How does a binder grip a surface where greasy side chains lie among charged ones and exposed backbone? It has to cover the hydrophobic groups without leaving the polar ones short of partners. That is the problem posed by this site on a bacterial protein, the transcriptional regulator DIP2311-like C-terminal domain-containing protein. The site takes in a helix and both ends of the chain shown, and the binder is a nanobody.

Target sequence: MAKVQLNERQLKVIKRMLQTDIKGFEGGISAKKYMSITSTSKATATRDLQHMFAIKALKQIGSGRSVRYELNL

Starting nanobody: QVQLQESGGGLVQAGGSLRLSCTYSGQSGEILGMGWFRQAPGKERETVATIRMATGYRQYADAVKGRFTISRDNAKDTVYLEMNSLKPEDTAVYYCASLTLLSNNYLEINWGQGTQVTVSS

Structure prediction before any mutation:
Amino acid sequence: MAKVQLNERQLKVIKRMLQTDIKGFEGGISAKKYMSITSTSKATATRDLQHMFAIKALKQIGSGRSVRYELNL
Amino acid sequence: QVQLQESGGGLVQAGGSLRLSCTYSGQSGEILGMGWFRQAPGKERETVATIRMATGYRQYADAVKGRFTISRDNAKDTVYLEMNSLKPEDTAVYYCASLTLLSNNYLEINWGQGTQVTVSS
Repeated sequence: MAKVQLNERQLKVIKRMLQTDIKGFEGGISAKKYMSITSTSKATATRDLQHMFAIKALKQIGSGRSVRYELNL
Repeated sequence: QVQLQESGGGLVQAGGSLRLSCTYSGQSGEILGMGWFRQAPGKERETVATIRMATGYRQYADAVKGRFTISRDNAKDTVYLEMNSLKPEDTAVYYCASLTLLSNNYLEINWGQGTQVTVSS
């Protein structure tokens, strides 16, 4: 089984998603929500989310400006 | 490394029920979530149901909502998939999977060997 290392921002978000009541994350997480949680730029948020999607930690929901991410497991 | 052992698969007639079990052991970190996935011949593996270990929150694929239930027995280190009102299109190999957070901020995804579920008409 492959192991994938997360940075501190990504880990904070993953833990938040797993430990928060579902109503707070219904429909997944957007780049805007990621920025709010991590206090980072949109470019960094997008890169971090795309990385987690590429390693299969997240799955993508929607497309274009409506894109969001949800835990793949 | 987390080890997963599935059981409970088999042949069942349409409308019938099965309960799958997945026992986990060998934890090397915090299991964040577990789930059931399935793969029919010629198709991609798809999510069936997941459970978040800290909160108990459950999610289901649209195709199984109202018919399947994921649950956990903490005393037995086991996650279940109770499958009711089975249809031929539920025929697949069912896999248990875990998402574990290791030290040094590594994520580990582990899969069981799979158990065959065959639903005949």

All structures and all rises or falls in binding here come from computation, and no experiment has checked them. Residues are numbered sequentially along each chain, not by an antibody scheme.

At the start, the binder's CDR3 loop runs alongside the target's N-terminal strand, pairing backbones at Val4 and Leu6. CDR1 and CDR2 meet the target around Leu18, while the binder's Phe37, Thr50 and Leu99 gather around the target's last residue, Leu73. Each mutant is made from the best design so far and compared with it.

What does I109R, in CDR3, do to binding?

Prediction: Affinity is much higher. Ile109 only grazes the target's Met1, Ala2 and Lys56. Arg109 pairs its backbone with Ala2 and hydrogen-bonds to the backbones of Lys56 and Asn72. A long side chain with donors at its tip plausibly suits these exposed backbone groups, which isoleucine's side chain cannot satisfy. The replacement is kept.

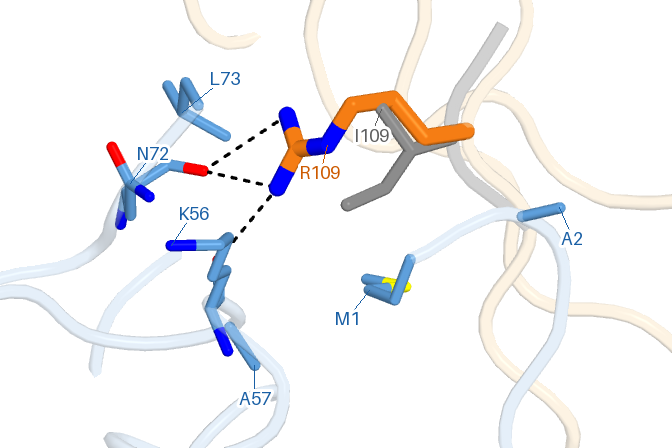
I109R, with the old side chain in gray, the new one in orange and target residues, including Ala2, Lys56 and Asn72, in blue. In every panel, a dashed line is a polar contact in that particular model; a bond that most other predictions lack is treated as absent in the text.

What happens with E108T, one position earlier?

Prediction: Affinity is about the same. Glu108 hardly reaches the target's Ala2 and Lys3. Thr108 rests against Lys3, but the binder's Arg109 loses its backbone bond to Ala2, and the two changes may cancel. Glu108 stays.

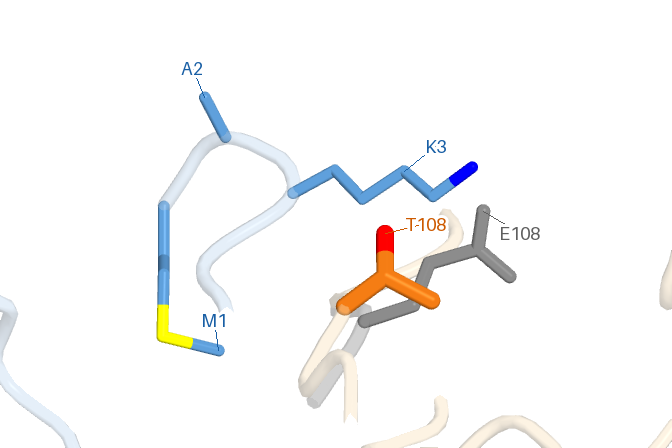
E108T beside the target's Met1, Ala2 and Lys3.

How does L32G/Y106W, which alters CDR1 and CDR3 together, fare?

Prediction: There is a gain in affinity. Trp106 lies over the target's Lys3, Val4 and Gln5 as tyrosine does, with a broader ring. Gly32 gives up most of leucine's contact with the target's Leu18, and the binder's Leu101 takes up that residue in place of Leu11. The binder's Glu30 and Asn105 add hydrogen bonds to Gln19 and the Leu6 backbone, respectively, while its Leu102 leaves Lys3. Neither replacement is tested alone, so the credit cannot be divided. Both are carried forward.

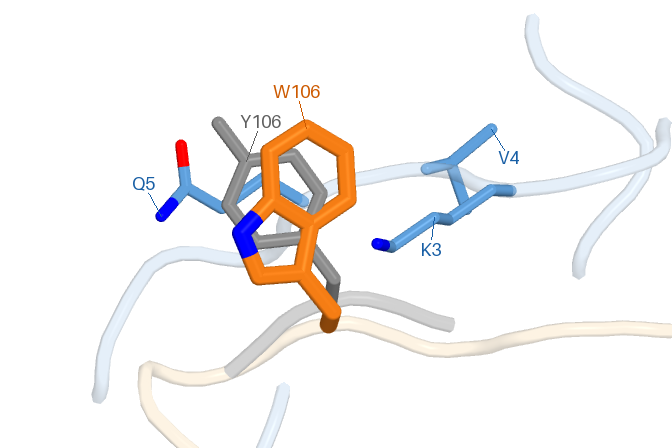
Y106W with the target's Lys3, Val4 and Gln5.

What comes of R52F, in CDR2?

Prediction: Affinity is essentially unchanged. In this comparison Arg52 makes only glancing contacts, whereas Phe52 settles against the target's Leu18, Leu71 and Leu73. The ring suits those leucines, but the binder's Gln59 loses its hydrogen bond to Glu70 and its Arg109 stops packing against Leu73, perhaps offsetting the benefit. Arg52 is retained.

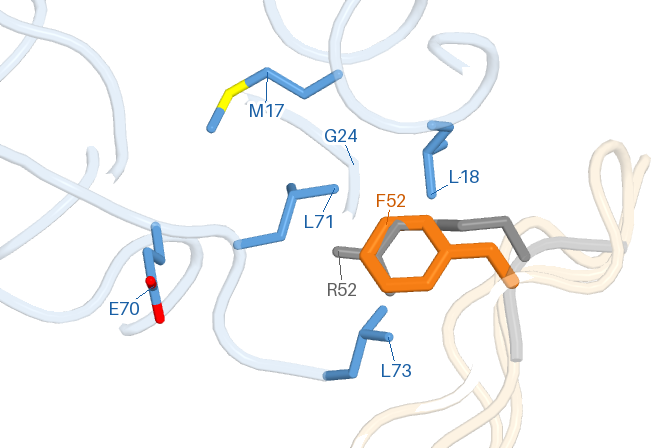
R52F among the target's Met17, Leu18, Glu70, Leu71 and Leu73.

What is the effect of R109A?

Prediction: Affinity is lower. Ala109 keeps the backbone bond to the target's Ala2 and the contact with Met1. It lacks arginine's packing on Leu73 and the hydrogen bonds that, in this model, reach the backbones of Asn72 and Leu73. The side chain therefore seems to contribute something beyond the backbone pairing, and Arg109 stays.

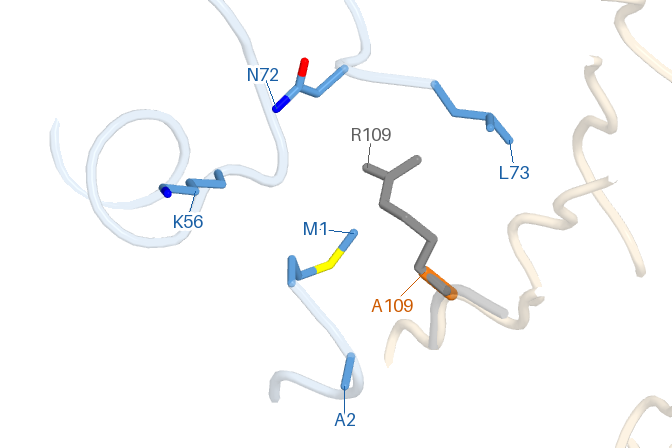
R109A near the target's Met1, Ala2, Asn72 and Leu73.

How does the design respond to L99A, early in CDR3?

Prediction: The loss of affinity is large. Leu99 presses against the target's Leu73, which alanine can scarcely reach. The binder's Leu101, Leu102 and Leu107 find new contacts, but its Asn104 loses a backbone bond to Gln5 and its Arg109 leaves Met1. Removing the leucine probably opens a hydrophobic gap and shifts the loop. Leu99 is kept.

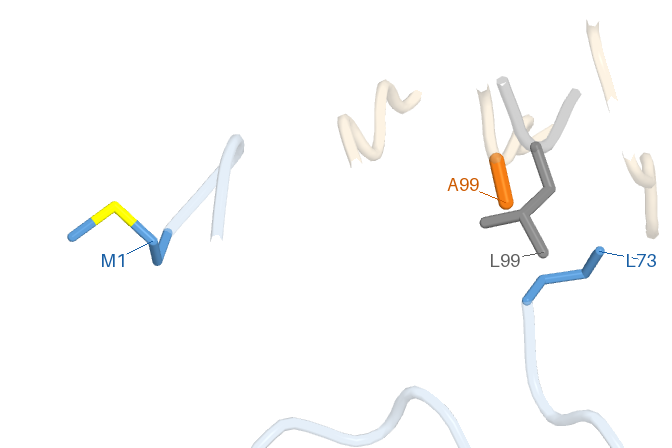
L99A with the target's Met1 and Leu73.

What about G33L, in CDR1?

Prediction: Affinity is higher. Gly33 has no side chain to offer the nearby target leucines, while Leu33 nestles against Leu71 and Leu73, probably filling empty hydrophobic space. The surroundings rearrange: the binder's Ala97 now meets Leu73 as Phe37 and Leu99 let go of it, and its Arg45 hydrogen-bonds to the Leu73 backbone. The binder's Gln1 also reaches Met1, and its Glu30 loses the bond to Gln19. This mutant becomes the best design so far.

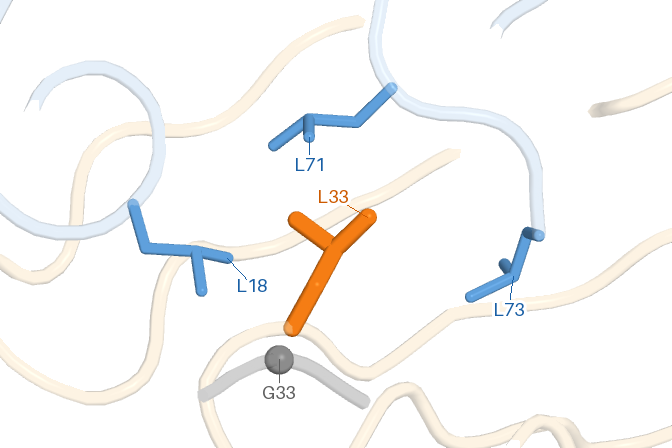
G33L with the target's Leu18, Leu71 and Leu73.

Where does N110F, at the end of CDR3, leave binding?

Prediction: Affinity is far lower. Asn110 lies against the target's Met1, but Phe110 finds no lasting contact, although aromatic rings often pair well with methionine. The binder's Gln1 also loses Met1, and its Asn105 loses a hydrogen bond to Glu8. The bulky ring may unsettle the loop, and new packing elsewhere does not make up for it. Asn110 remains.

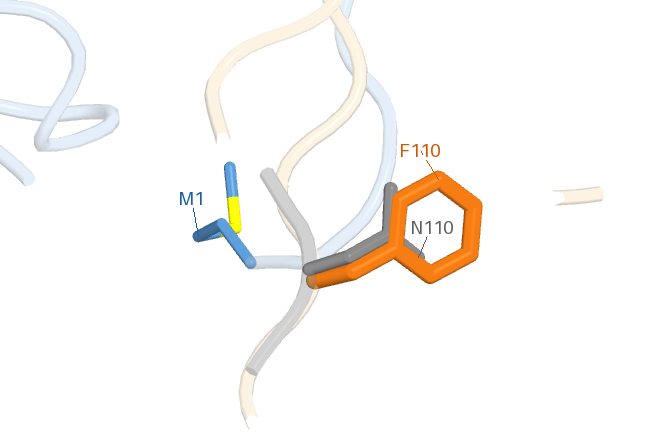
N110F and the target's Met1.

What follows from G32Q/L33Q, a pair of glutamines in CDR1?

Prediction: A large loss results. Gln32 gains contact with the target's Leu18, which the binder's Leu101 gives up. Gln33 still touches Leu73 but not Leu71. The binder's Leu99 also loses Leu71, and its Arg45 loses the bond to Leu73. Setting polar amides among leucines is a likely cost, though either replacement could be responsible. Neither is adopted.

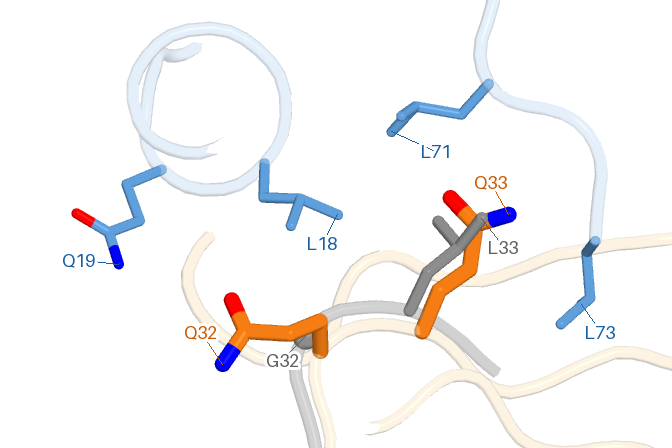
G32Q/L33Q with the target's Leu18, Gln19, Leu71 and Leu73.

Does N104G, in the middle of CDR3, alter binding?

Prediction: Affinity holds about level. Asn104 hydrogen-bonds to the target's Gln5 through its own backbone, and glycine does the same, so the side chain appears dispensable. With nothing gained, Asn104 stays.

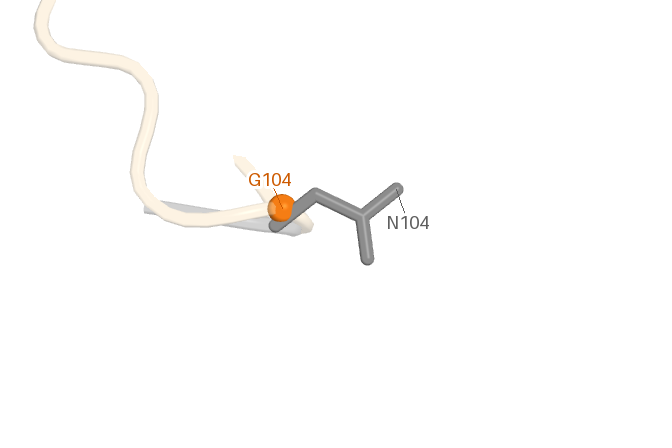
N104G, with no target residue near enough to be drawn.

How does R109Y compare?

Prediction: There is no clear change in affinity. Tyr109 preserves the backbone pairing with the target's Ala2 but loses arginine's hydrogen bond to the Lys56 backbone. Neither that bond nor the positive charge seems essential, then, and another large side chain with a polar tip may serve as well. Arg109 is retained.

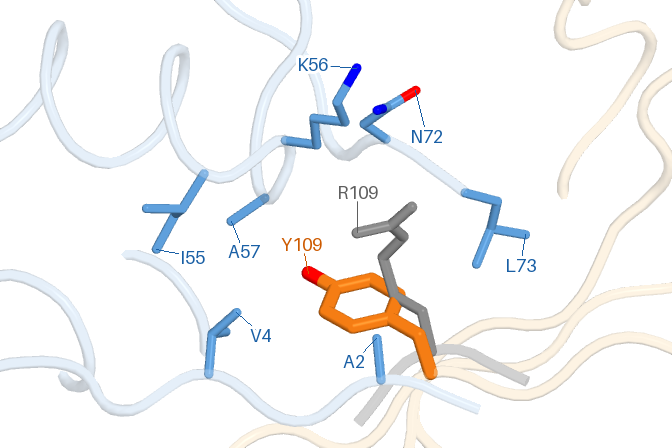
R109Y near the target's Ala2, Lys56, Asn72 and Leu73.

What does L107A do in the stretch of CDR3 beside the target's strand?

Prediction: Affinity drops. Leu107 both pairs its backbone with the target's Val4 and tucks its side chain against Val4, Leu6 and Ala57. Alanine keeps only the backbone bond, presumably leaving that hydrophobic patch uncovered. Leu107 stays.

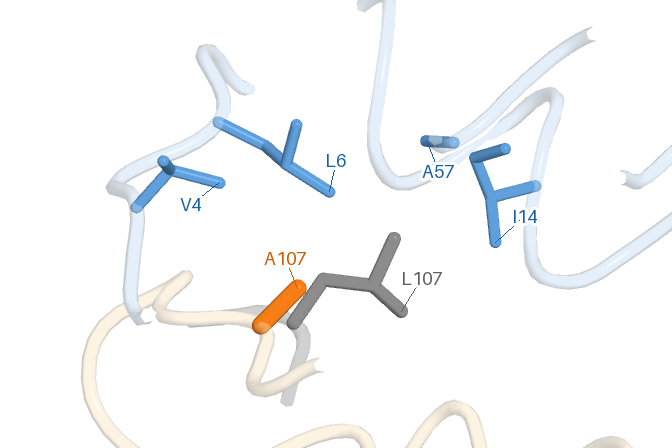
L107A with the target's Val4, Leu6, Ile14 and Ala57.

What is the result of S103P/N104G, in CDR3?

Prediction: Affinity is much as before. Neither serine nor proline at 103 holds a contact with the target, and Gly104 again keeps the backbone bond to the target's Gln5. This part of the loop seems tolerant, but the pair is not carried forward.

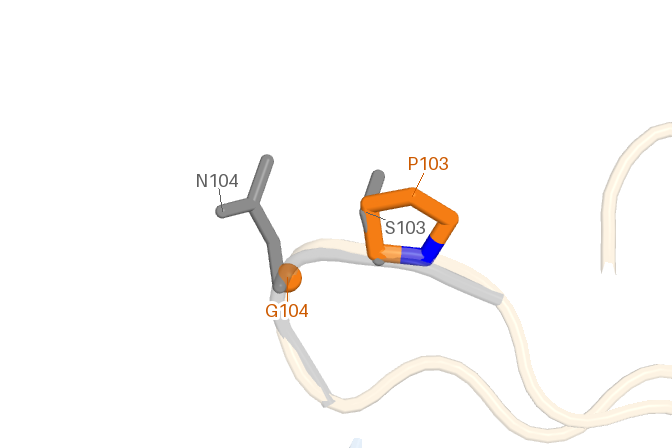
S103P/N104G, with no target residue close enough to appear.

And what of R109L?

Prediction: This mutant shows a loss. Leu109 keeps the backbone bond to the target's Ala2 but not the hydrogen bond to Lys56, and the binder's Leu99, Leu101 and Asn105 each lose a contact. Tyrosine also lacks the Lys56 bond, so that alone cannot explain the result. Alanine, isoleucine and leucine all trail arginine, which suggests that purely aliphatic side chains fit poorly here. Arg109 remains.

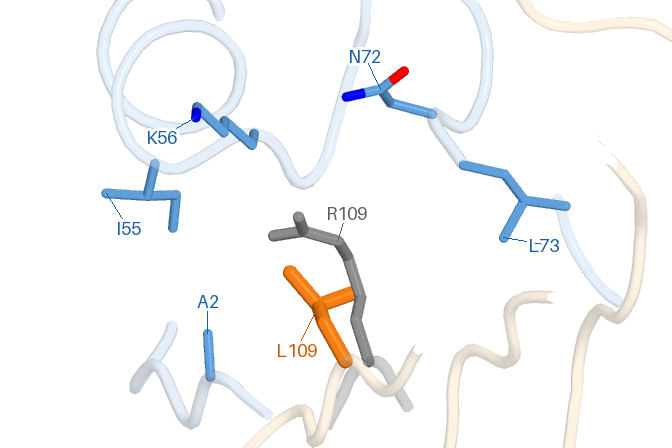
R109L near the target's Ala2, Lys56, Asn72 and Leu73.

How does L107F turn out?

Prediction: Affinity is lower. Phe107 touches the target's Val4, Leu6 and Ala57 just as leucine does and keeps the backbone bond, so its own contacts do not account for the loss. The ring may be too bulky, since the binder's Asn105 loses its bond to Glu8 and its Trp111 leaves Ala2. Leu107 is kept.

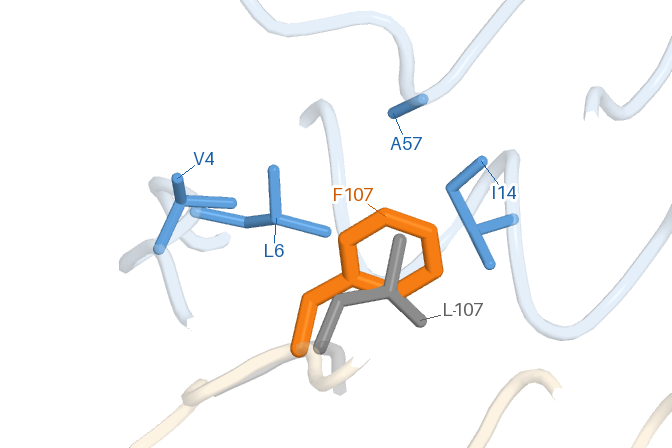
L107F against the target's Val4, Leu6 and Ala57.

Does T55N, in CDR2, make a difference?

Prediction: Affinity hardly moves. Thr55 leans on the target's Gln19, whereas Asn55 only brushes Gln19, Thr20 and Asp21. This contact at the polar edge of the site seems to contribute little. Thr55 stays.

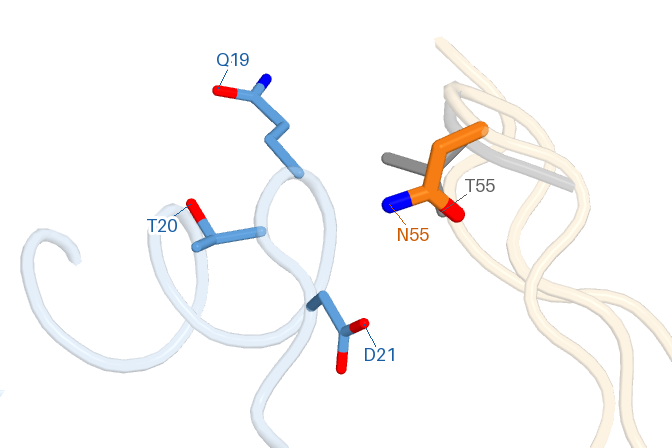
T55N beside the target's Gln19, Thr20 and Asp21.

What happens with L107I?

Prediction: Affinity is comparable. Ile107 keeps the backbone bond and the packing on the target's Val4 and Leu6, though it misses Ala57. The binder's Arg45 and Leu99 also lose contacts, at no clear cost. Alongside the alanine and phenylalanine results, this points to a space suited to a medium-sized aliphatic side chain. Leu107 is retained.

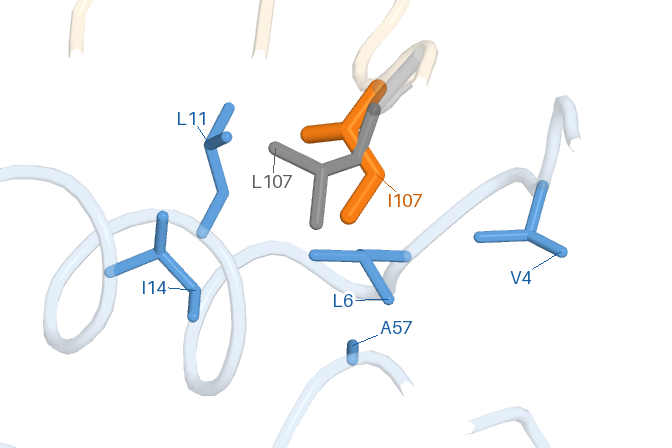
L107I with the target's Val4, Leu6 and Ala57.

The best design overall carries L32G/G33L/Y106W/I109R. Its predicted affinity is far higher than that of the starting nanobody, and its interface is modelled with confidence.

Final sequence: QVQLQESGGGLVQAGGSLRLSCTYSGQSGEIGLMGWFRQAPGKERETVATIRMATGYRQYADAVKGRFTISRDNAKDTVYLEMNSLKPEDTAVYYCASLTLLSNNWLERNWGQGTQVTVSS

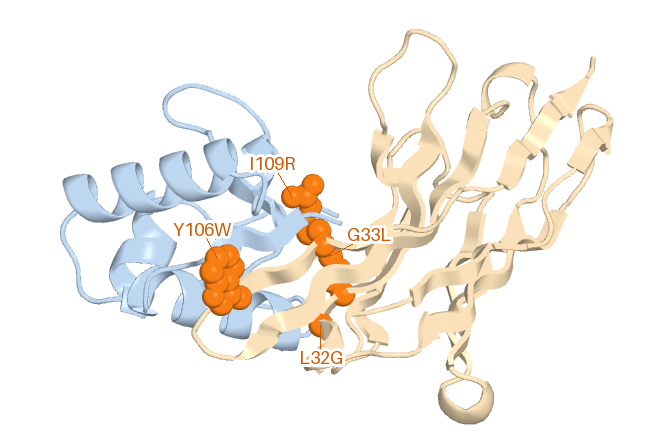
The final complex, with the target in pale blue, the binder in pale orange and the side chains that differ from the start as orange spheres.

What does this target want from a binder? The predictions favor a CDR3 that pairs its backbone with the target's Ala2, Val4 and Leu6, with leucine or isoleucine at binder position 107 covering Val4 and Leu6. They favor leucines at binder positions 33 and 99, against the target's Leu71 and Leu73, and arginine or tyrosine at 109, where the two ends of the target chain meet. Gly32 and Trp106 are favored as a pair, and asparagine is preferred to phenylalanine at 110. Binder positions 52, 55, 103, 104 and 108 tolerate the replacements tried, without benefit.

The changes to avoid, on these predictions, are alanine at 99 or 107, phenylalanine at 107 or 110, aliphatic side chains at 109, and glutamines at 32 and 33 together.